A proline in a helix offers a binder an unusual foothold: a compact, nonpolar ring with no backbone NH that needs a partner. One such proline sits at the site considered here, on an N-acetyltransferase from Pseudomonadota, near a tyrosine, several arginines and a stretch of β-sheet. The binder is a helical minibinder of 75 residues.

Target sequence: MNVENDSTHHRFLARLPEGEGELIYRQIAPHTLELVHTEVDPKLRGRGVAEALAEAAIEHARTHGLHVVPTCPYVQRWLTKHPEHQDLIVARADAD

Starting binder sequence: MSEFEYYRRIFKRFLKQAYEDIKEIEDEKIREKFEKLFYEMYIFYLEMEKNGEVDEEKFFEYVNRWYDLMDEHFD

Structure prediction before any mutation:
């Protein structure tokens, strides 16, 4: 599944013929990316769109040396099942 | 923005998305399970607004329960 970084609108975007999904982010400190909100068209349920968005955000953070604040409920829950990414997570208070 | 307002806005948006997800569930027995959990989450939201405080542990417990239920029936 192709996920693009739409940096103009501060979101990761997945487009499919049936609809789209997005993960809104914001840079809250020089080295910290907050993952704010995931929204996926209900018609795309069960297609792995939200997971693809989360994976793209994590890959972006690793590639750019960023820590992550997983404010988005989906991403927060998804990360509990992915211990390999725990090194990226910081509290909002610790953002730098 | 206060920490309360921050979590309140996030949970409100989460509930809106959950409501839209329920509308797309065709199986009545499955939909009823989601509606029951949605009602619990909605009551929690109303208490959060009334009290002007968020119970963060319960907030994330509801998020986990919601996505666990989604995983059980759709993935």
């Amino acid at each position: 599944m192709n996920v693009e970084n739409d940096s103009t609108h501060h979101r990761f975007l997945a487009r499919l013929p049936e609809g789209e999904g997005e993960l809104i982010y914001r840079q809250i400190a020089p080295h910290t990316l907050e993952l704010v909100h995931t929204e996926v068209d209900p018609k795309l349920r069960g297609r792995g769109v939200a997971e693809a968005l989360a994976e793209a955000a994590i890959e972006h953070a690793r590639t750019h040396g960023l820590h992550v604040v997983p404010t988005c409920p989906y991403v927060q829950r998804w990360l509990t099942k992915h211990p390999e990414h725990q090194d990226l997570i910081v509290a909002r208070a610790d953002a730098d | 923005m206060s920490e309360f307002e921050y979590y309140r806005r996030i949970f409100k948006r989460f509930l809106k998305q959950a409501y839209e997800d329920i509308k797309e569930i065709e199986d009545e027995k499955i939909r009823e399970k989601f509606e029951k959990l949605f009602y619990e989450m909605y009551i929690f939201y109303l208490e959060m607004e009334k009290n002007g405080e968020v119970d963060e542990e319960k907030f994330f417990e509801y998020v986990n329960r919601w996505y666990d239920l989604m995983d059980e029936h759709f993935d």

All structures are computed, and each effect described reflects how a prediction rates the interface, with no experiment behind it.

The starting binder approaches with helices 1 and 3. Its I10, F14, V63 and Y67 gather around the target's proline, P73, while its D68 and D71 pair with the target's R77. Each candidate is made from, and compared with, the best design so far, called the parent sequence.

## Candidate 1

Y6T + V63F is computed to be unfavorable. In the parent, the binder's Y6 reaches from helix 1 to hydrogen-bond with the target's E34, T71 and R92, and V63 in helix 3 rests against the target's P73. Threonine is too short to make the same reach, and phenylalanine may crowd the proline. The candidate cannot be placed reliably on the target, so either explanation is an inference. Both substitutions are discarded.

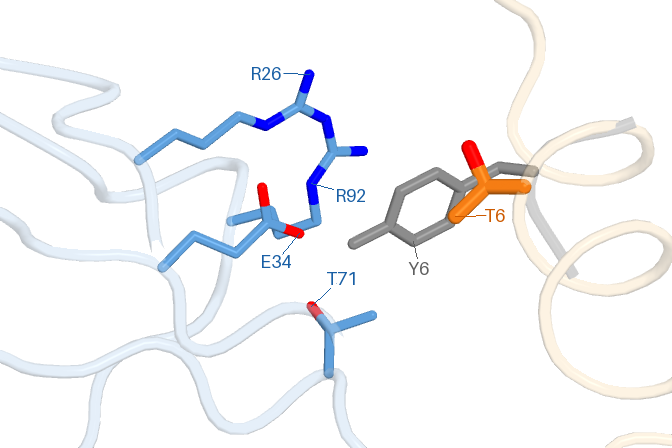
Y6T, laid onto the parent's pose near R26, E34, T71 and R92, with the old side chain gray, the new one orange and target residues blue. Dashes in these pictures mark polar contacts in a single prediction; the description keeps to bonds found in a majority of the models.

## Candidate 2

V63K + Y67K is predicted to destabilize the complex, and the parent is retained. These helix 3 residues both cover the target's P73, with Y67 also lying against the target's Y74 and R77. Lysines replace nonpolar surface with positive charge close to an arginine, a plausible reason that no convincing binding mode emerges.

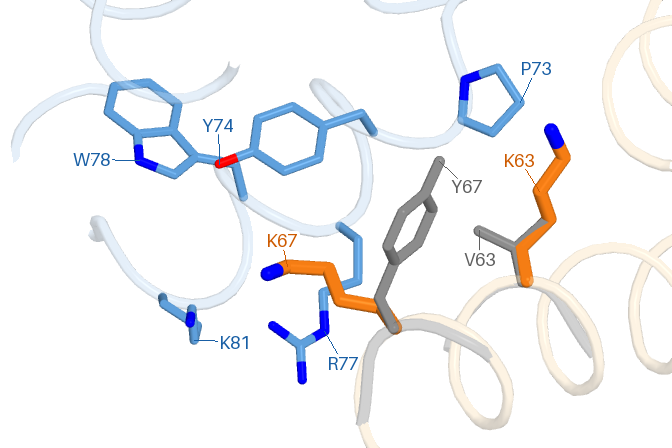
Y67K and V63K, laid onto the parent's pose near the target's P73, Y74, R77 and K81.

## Candidate 3

The computed effect of E20S + M70Q is unfavorable. The binder's E20, in helix 1, only grazes the target's P42, while M70 in helix 3 lies against the target's R45. Glutamine may cover the arginine's aliphatic stem less well than methionine without offering a compensating charge. With the new arrangement uncertain, the cause remains open, and neither substitution is kept.

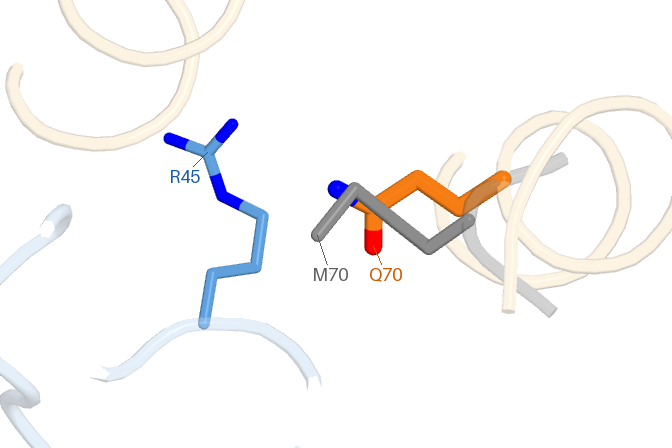
M70Q beside the target's R45.

## Candidate 4

F60Q + D71E is predicted to stabilize the complex and becomes the parent sequence. Both positions lie in helix 3 and keep their partners: Q60 packs against the target's Q76, and E71 forms salt bridges with the target's R77 and K81. Glutamine may suit a polar neighbor better than phenylalanine, and glutamate has more reach than aspartate, but the unchanged contacts do not reveal the source of the gain.

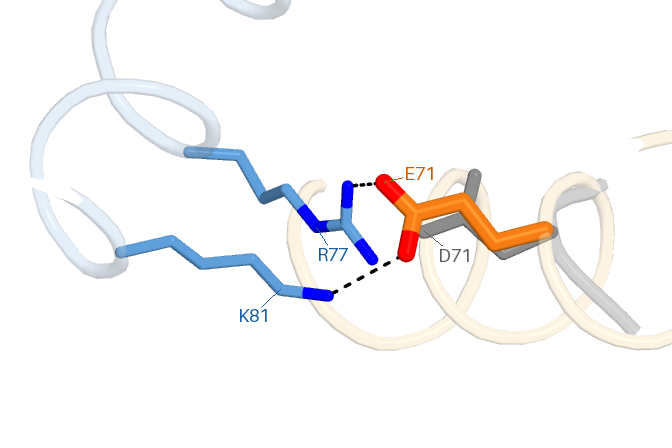
D71E with the target's R77 and K81.

## Candidate 5

For R13G + F14L + Q60M, the prediction is a less stable complex. In helix 1 of the parent, R13 packs against and hydrogen-bonds to the target's H37, and F14 touches P73; in helix 3, Q60 meets the target's Q76. Glycine removes a side chain and tends to weaken a helix, leucine loses the flat ring, and methionine loses the amide. Any of these could account for the poorly defined docking. The parent stands.

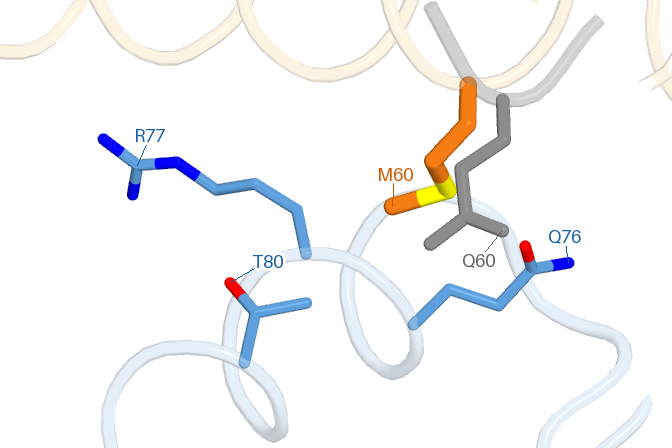
Q60M near the target's Q76, R77 and T80.

## Candidate 6

Y6F + Y67T is computed to be strongly unfavorable and is set aside. Phenylalanine lacks the hydroxyl with which the binder's Y6 can hydrogen-bond to the target's E34. Threonine at 67 removes the whole ring that spans the target's P73, Y74 and R77, and is also a poorer helix former. That is the larger chemical change, although the candidate yields no dependable pose with which to apportion the loss.

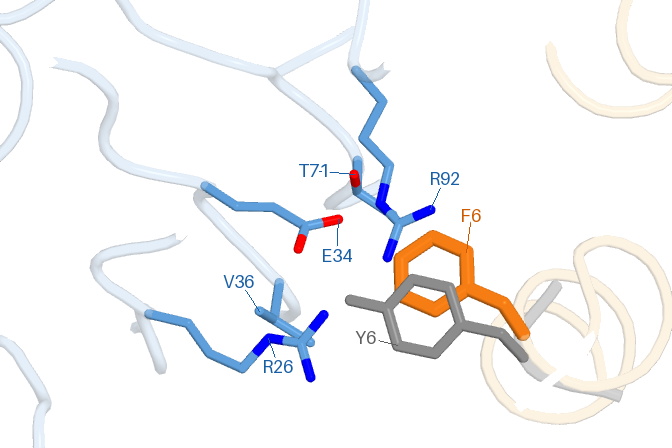
Y6F, laid onto the parent's pose among the target's R26, E34, V36, T71 and R92.

## Candidate 7

R8K + R13K + M70E is computed to be favorable, and all three substitutions are carried forward. Position 8, in helix 1, has no lasting contact with the target before or after. K13 still packs against the target's H37 but gives up the arginine's hydrogen bond, and the binder's Y6 gains one to the target's R26. E70 only brushes the target's R45, yet its negative charge may complement that arginine even at a distance. The contacts alone offer no clear explanation.

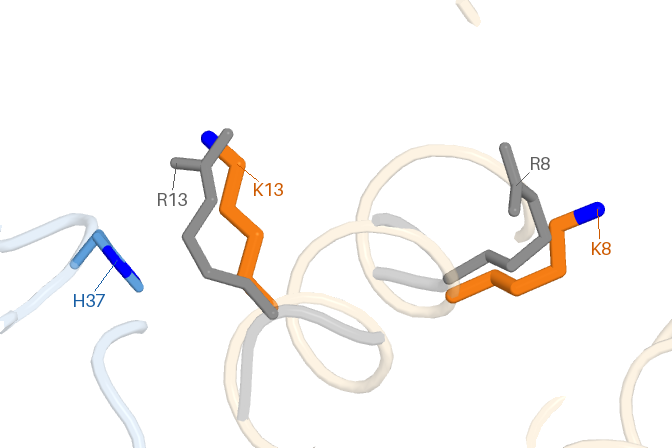
R13K and R8K, shown with the target's H37.

## Candidate 8

D21I + D68E + E71W is predicted to destabilize the complex severely. In the parent, D68 and E71 of helix 3 both form salt bridges with the target's R77, and the backbone of D21 in helix 1 hydrogen-bonds to the target's R45. The substitutions remove acids near both arginines, add bulky nonpolar groups and lengthen the acid at 68. Poorer charge pairing is a reasonable inference, though the model finds no trustworthy placement. The parent is unchanged.

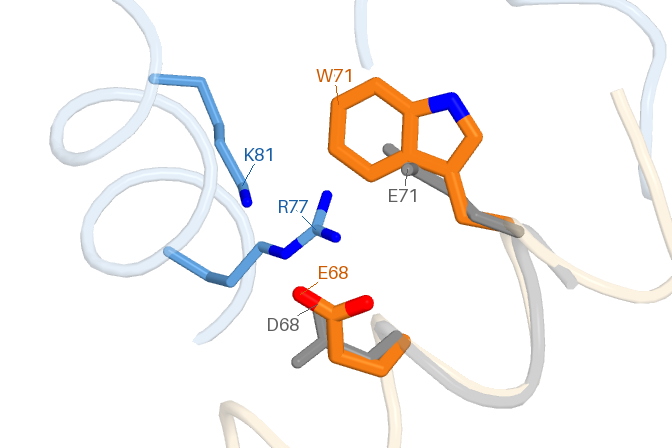
E71W and D68E, laid onto the parent's pose beside the target's R77 and K81.

## Candidate 9

With Y6L + D21T + E24S, the complex is predicted to be far more stable, giving a new parent sequence. All three positions are in helix 1, and the binder shifts on the target. Y6 had hydrogen-bonded to the target's R26 and E34 and packed against T71 and R92; L6 lightly touches the target's I24, R26 and V36. T21 hydrogen-bonds to the target's R45, where D21 used its backbone, and S24 relinquishes the glutamate's contacts with P42 and R45.

The shift also changes the partners of unaltered residues. The binder's I10 leaves T71 and P73 for the target's I24, its Y7 settles on V36, and its E3 forms a salt bridge with R26, while K13 leaves H37. The gain plausibly comes from seating helix 1 on the nonpolar side chains of the target's sheet, but no single substitution can be credited.

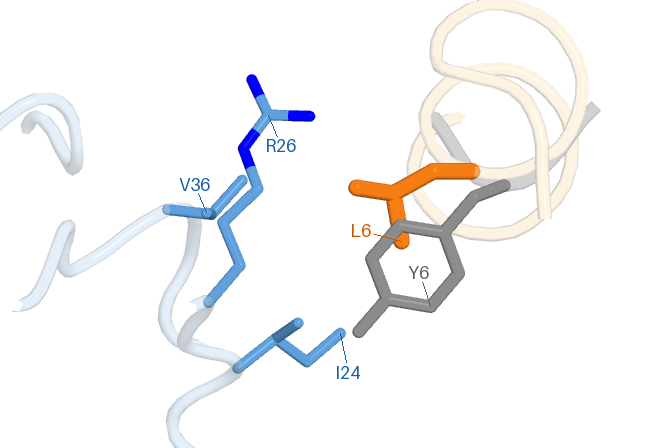
Y6L, with the old binder laid onto the new pose, near the target's I24, R26 and V36.

## Candidate 10

L6E + F59V + E71K is computed to be highly unfavorable and is dropped. Glutamate at 6 would bring charge toward the target's nonpolar I24 and V36. In helix 3, valine at 59 removes the ring that lies against the target's H37, and lysine at 71 turns a salt bridge with R77 into a likely repulsion. The two charge changes are natural suspects, but the complex is too uncertain to confirm either.

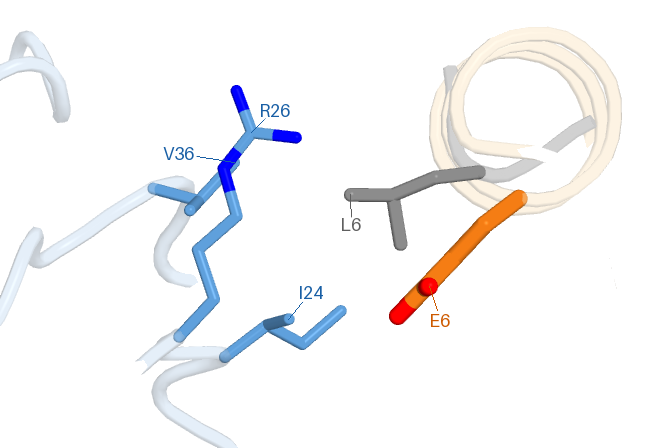
L6E, laid onto the parent's pose by the target's I24, R26 and V36.

## Candidate 11

A large destabilization is predicted for L6K + D68E, so the parent remains. Lysine at 6 would sit near the target's I24 and V36 and share the charge of nearby R26. Glutamate at 68 retains the charge that pairs with the target's R77 but may disturb the geometry. Again no pose is well supported. Position 6 has now fared badly with either charge and D68E has failed twice, though always alongside other substitutions.

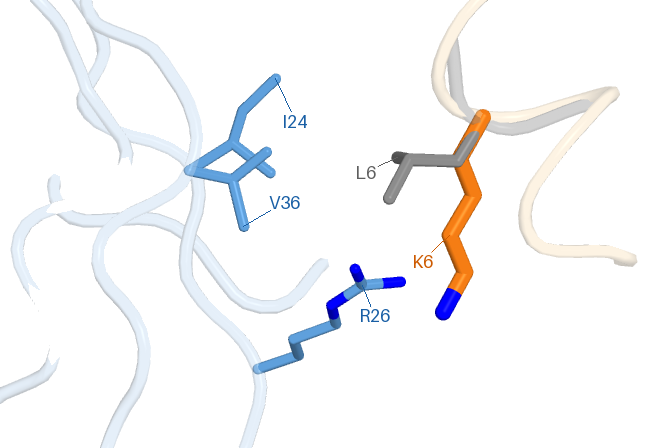
L6K, laid onto the parent's pose by the target's I24, R26 and V36.

## Candidate 12

F14H + Q17N is computed to be favorable and is adopted. Both helix 1 positions face the target's E39, a strand residue. F14 merely packs against it, whereas H14 packs and adds a hydrogen bond. N17 keeps the glutamine's packing on the target's E39 and P42 but trades a hydrogen bond to the backbone of D41 for one to E39. Supplying this carboxylate with polar partners probably helps.

Helix 3 gains contacts too: V63 meets the target's H37, N64 meets P73, and Y67 hydrogen-bonds to the backbone of T38.

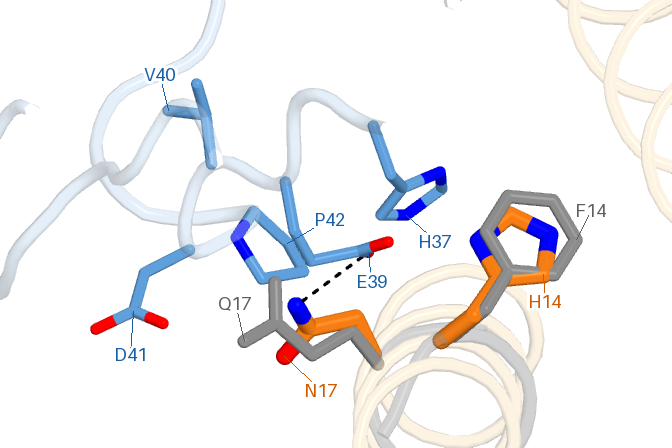
Q17N and F14H with the target's H37, E39, D41 and P42.

## Candidate 13

K13R + N17Q, which restores the starting residues at these helix 1 positions, is predicted to destabilize the complex greatly. K13 now forms salt bridges with the target's E20 and E22, despite the like charge of the target's R11 nearby. Arginine keeps these and adds one to D41. Q17 hydrogen-bonds to the target's D41 in place of E39, and the binder's N64 loses touch with P73.

The added contacts do not explain the decline. The longer side chains may fit the shifted pose less well, or the bond from position 17 to E39 may matter particularly. K13 and N17 stay.

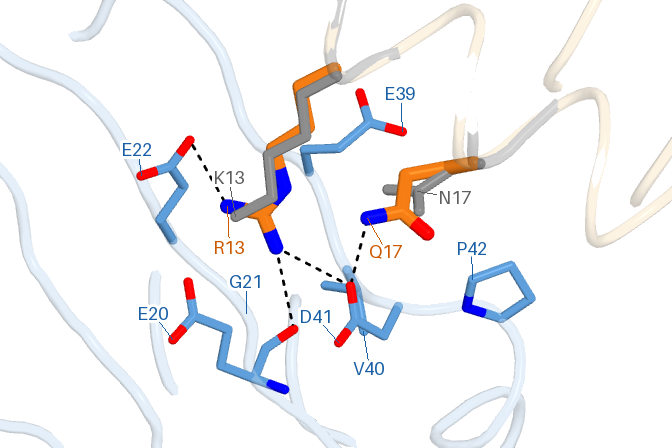
K13R and N17Q with the target's E20, E22, E39, D41 and P42.

## Candidate 14

Y67F + F74Y is computed to be essentially neutral, and the parent is kept. F67 loses the hydrogen bond to the target's T38 backbone but still covers the target's P73, Y74 and R77. At binder position 74, in the loop after helix 3, tyrosine lies against the target's R45 as phenylalanine does. Unless the effects cancel, the rings appear to matter more than the hydroxyls.

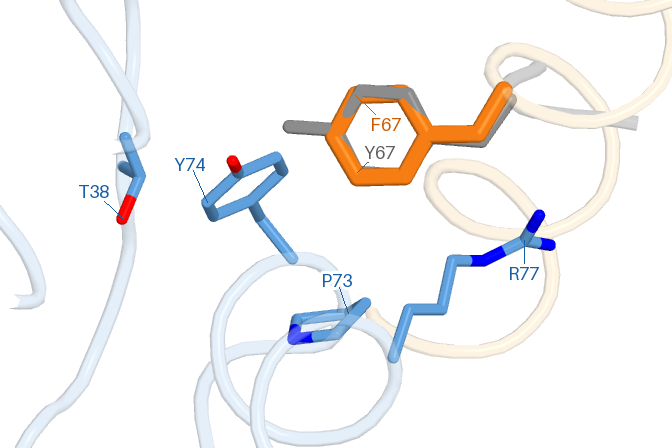
Y67F near the target's T38, P73, Y74 and R77.

## Candidate 15

N51T + F59I is predicted to stabilize the complex and becomes the parent sequence. Position 51, in helix 2, makes no persistent target contact in either form, and I59 in helix 3 gives up the phenylalanine's packing on the target's H37. The binder's Q60 gains a hydrogen bond to the target's Q76, but its E56 loses a salt bridge with R26 and approaches the like-charged E34, and its N64 loses contact with P73. These mixed changes do not account for the gain, which may reflect a small adjustment in how helix 3 sits.

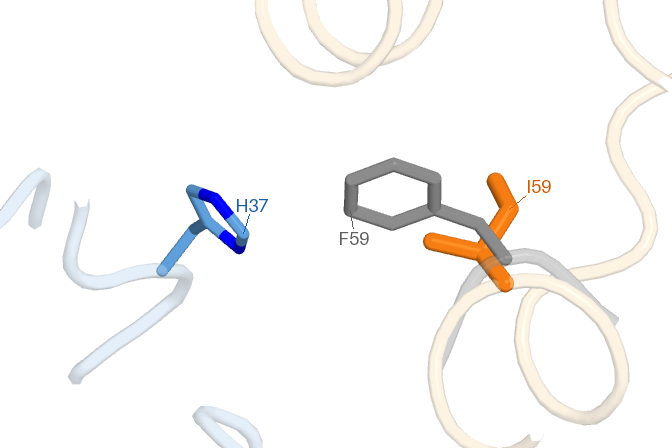
F59I and the target's H37.

## Candidate 16

V63I + E71D leaves the predicted stability about unchanged and is not adopted. In helix 3, I63 packs on the target's H37 and P73 just as valine does, and D71 preserves the salt bridge with R77. The binder's Q60 switches its hydrogen bond from the target's Q76 to the backbone of T71, and H14 loses its packing on E39. Both positions seem to tolerate a small change in size when the chemistry is conserved.

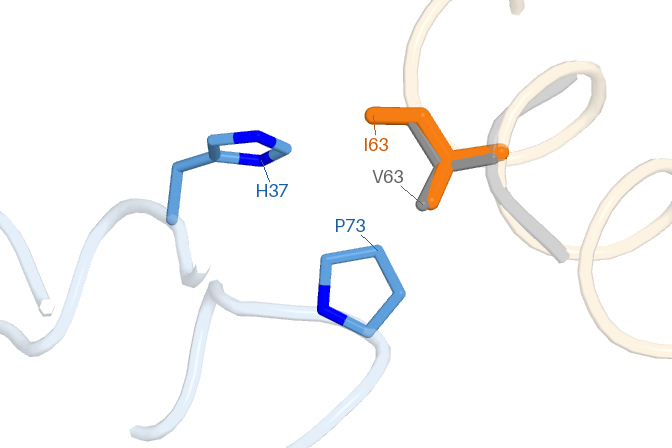
V63I with the target's H37 and P73.

## The resulting design

Candidate 15 is the best overall. Its interface is confidently modelled, and its complex is predicted to be far more stable than the starting one.

Final binder sequence: MSEFELYKRIFKKHLKNAYETIKSIEDEKIREKFEKLFYEMYIFYLEMEKTGEVDEEKIQEYVNRWYDLEEEHFD

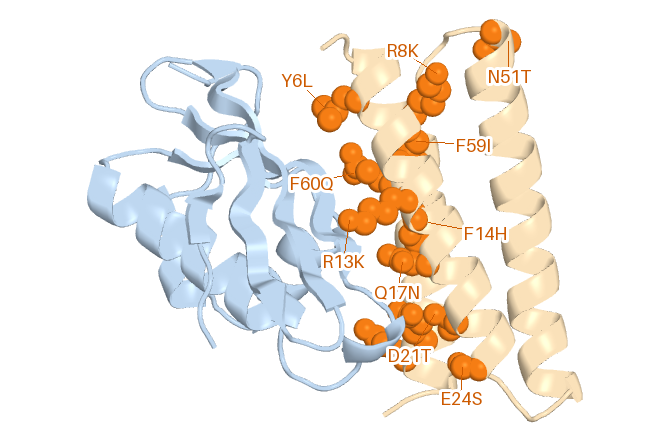
The final complex, with the target pale blue, the binder pale orange and side chains that differ from the start shown as orange spheres.

## What the predictions favor

Along helix 1, the predictions favor nonpolar side chains facing the target's sheet, followed by polar ones. The binder's Y7 and I10 cover the target's V36, I24 and H37, with leucine preferred at neighboring position 6. K13 pairs with the target's E20 and E22, H14 and N17 donate hydrogen bonds to E39, and T21 hydrogen-bonds to R45.

Along helix 3, they favor a compact aliphatic residue at 63 and an aromatic ring at 67 over the target's P73, with glutamine at 60 beside Q76. The target's arginines call for acids: D68 and either acid at 71 for R77, which also hydrogen-bonds to the binder's N64, and E70 for R45, which is further covered by an aromatic ring at binder position 74.

The changes to avoid are charge at 6, lysine or a bulky ring at 63, loss of the ring at 67, glutamate at 68, loss of the acid at 71, and, in the shifted pose, longer side chains at 13 and 17. Each was tried only in combination, so these are patterns in the predictions and remain unconfirmed as individual effects.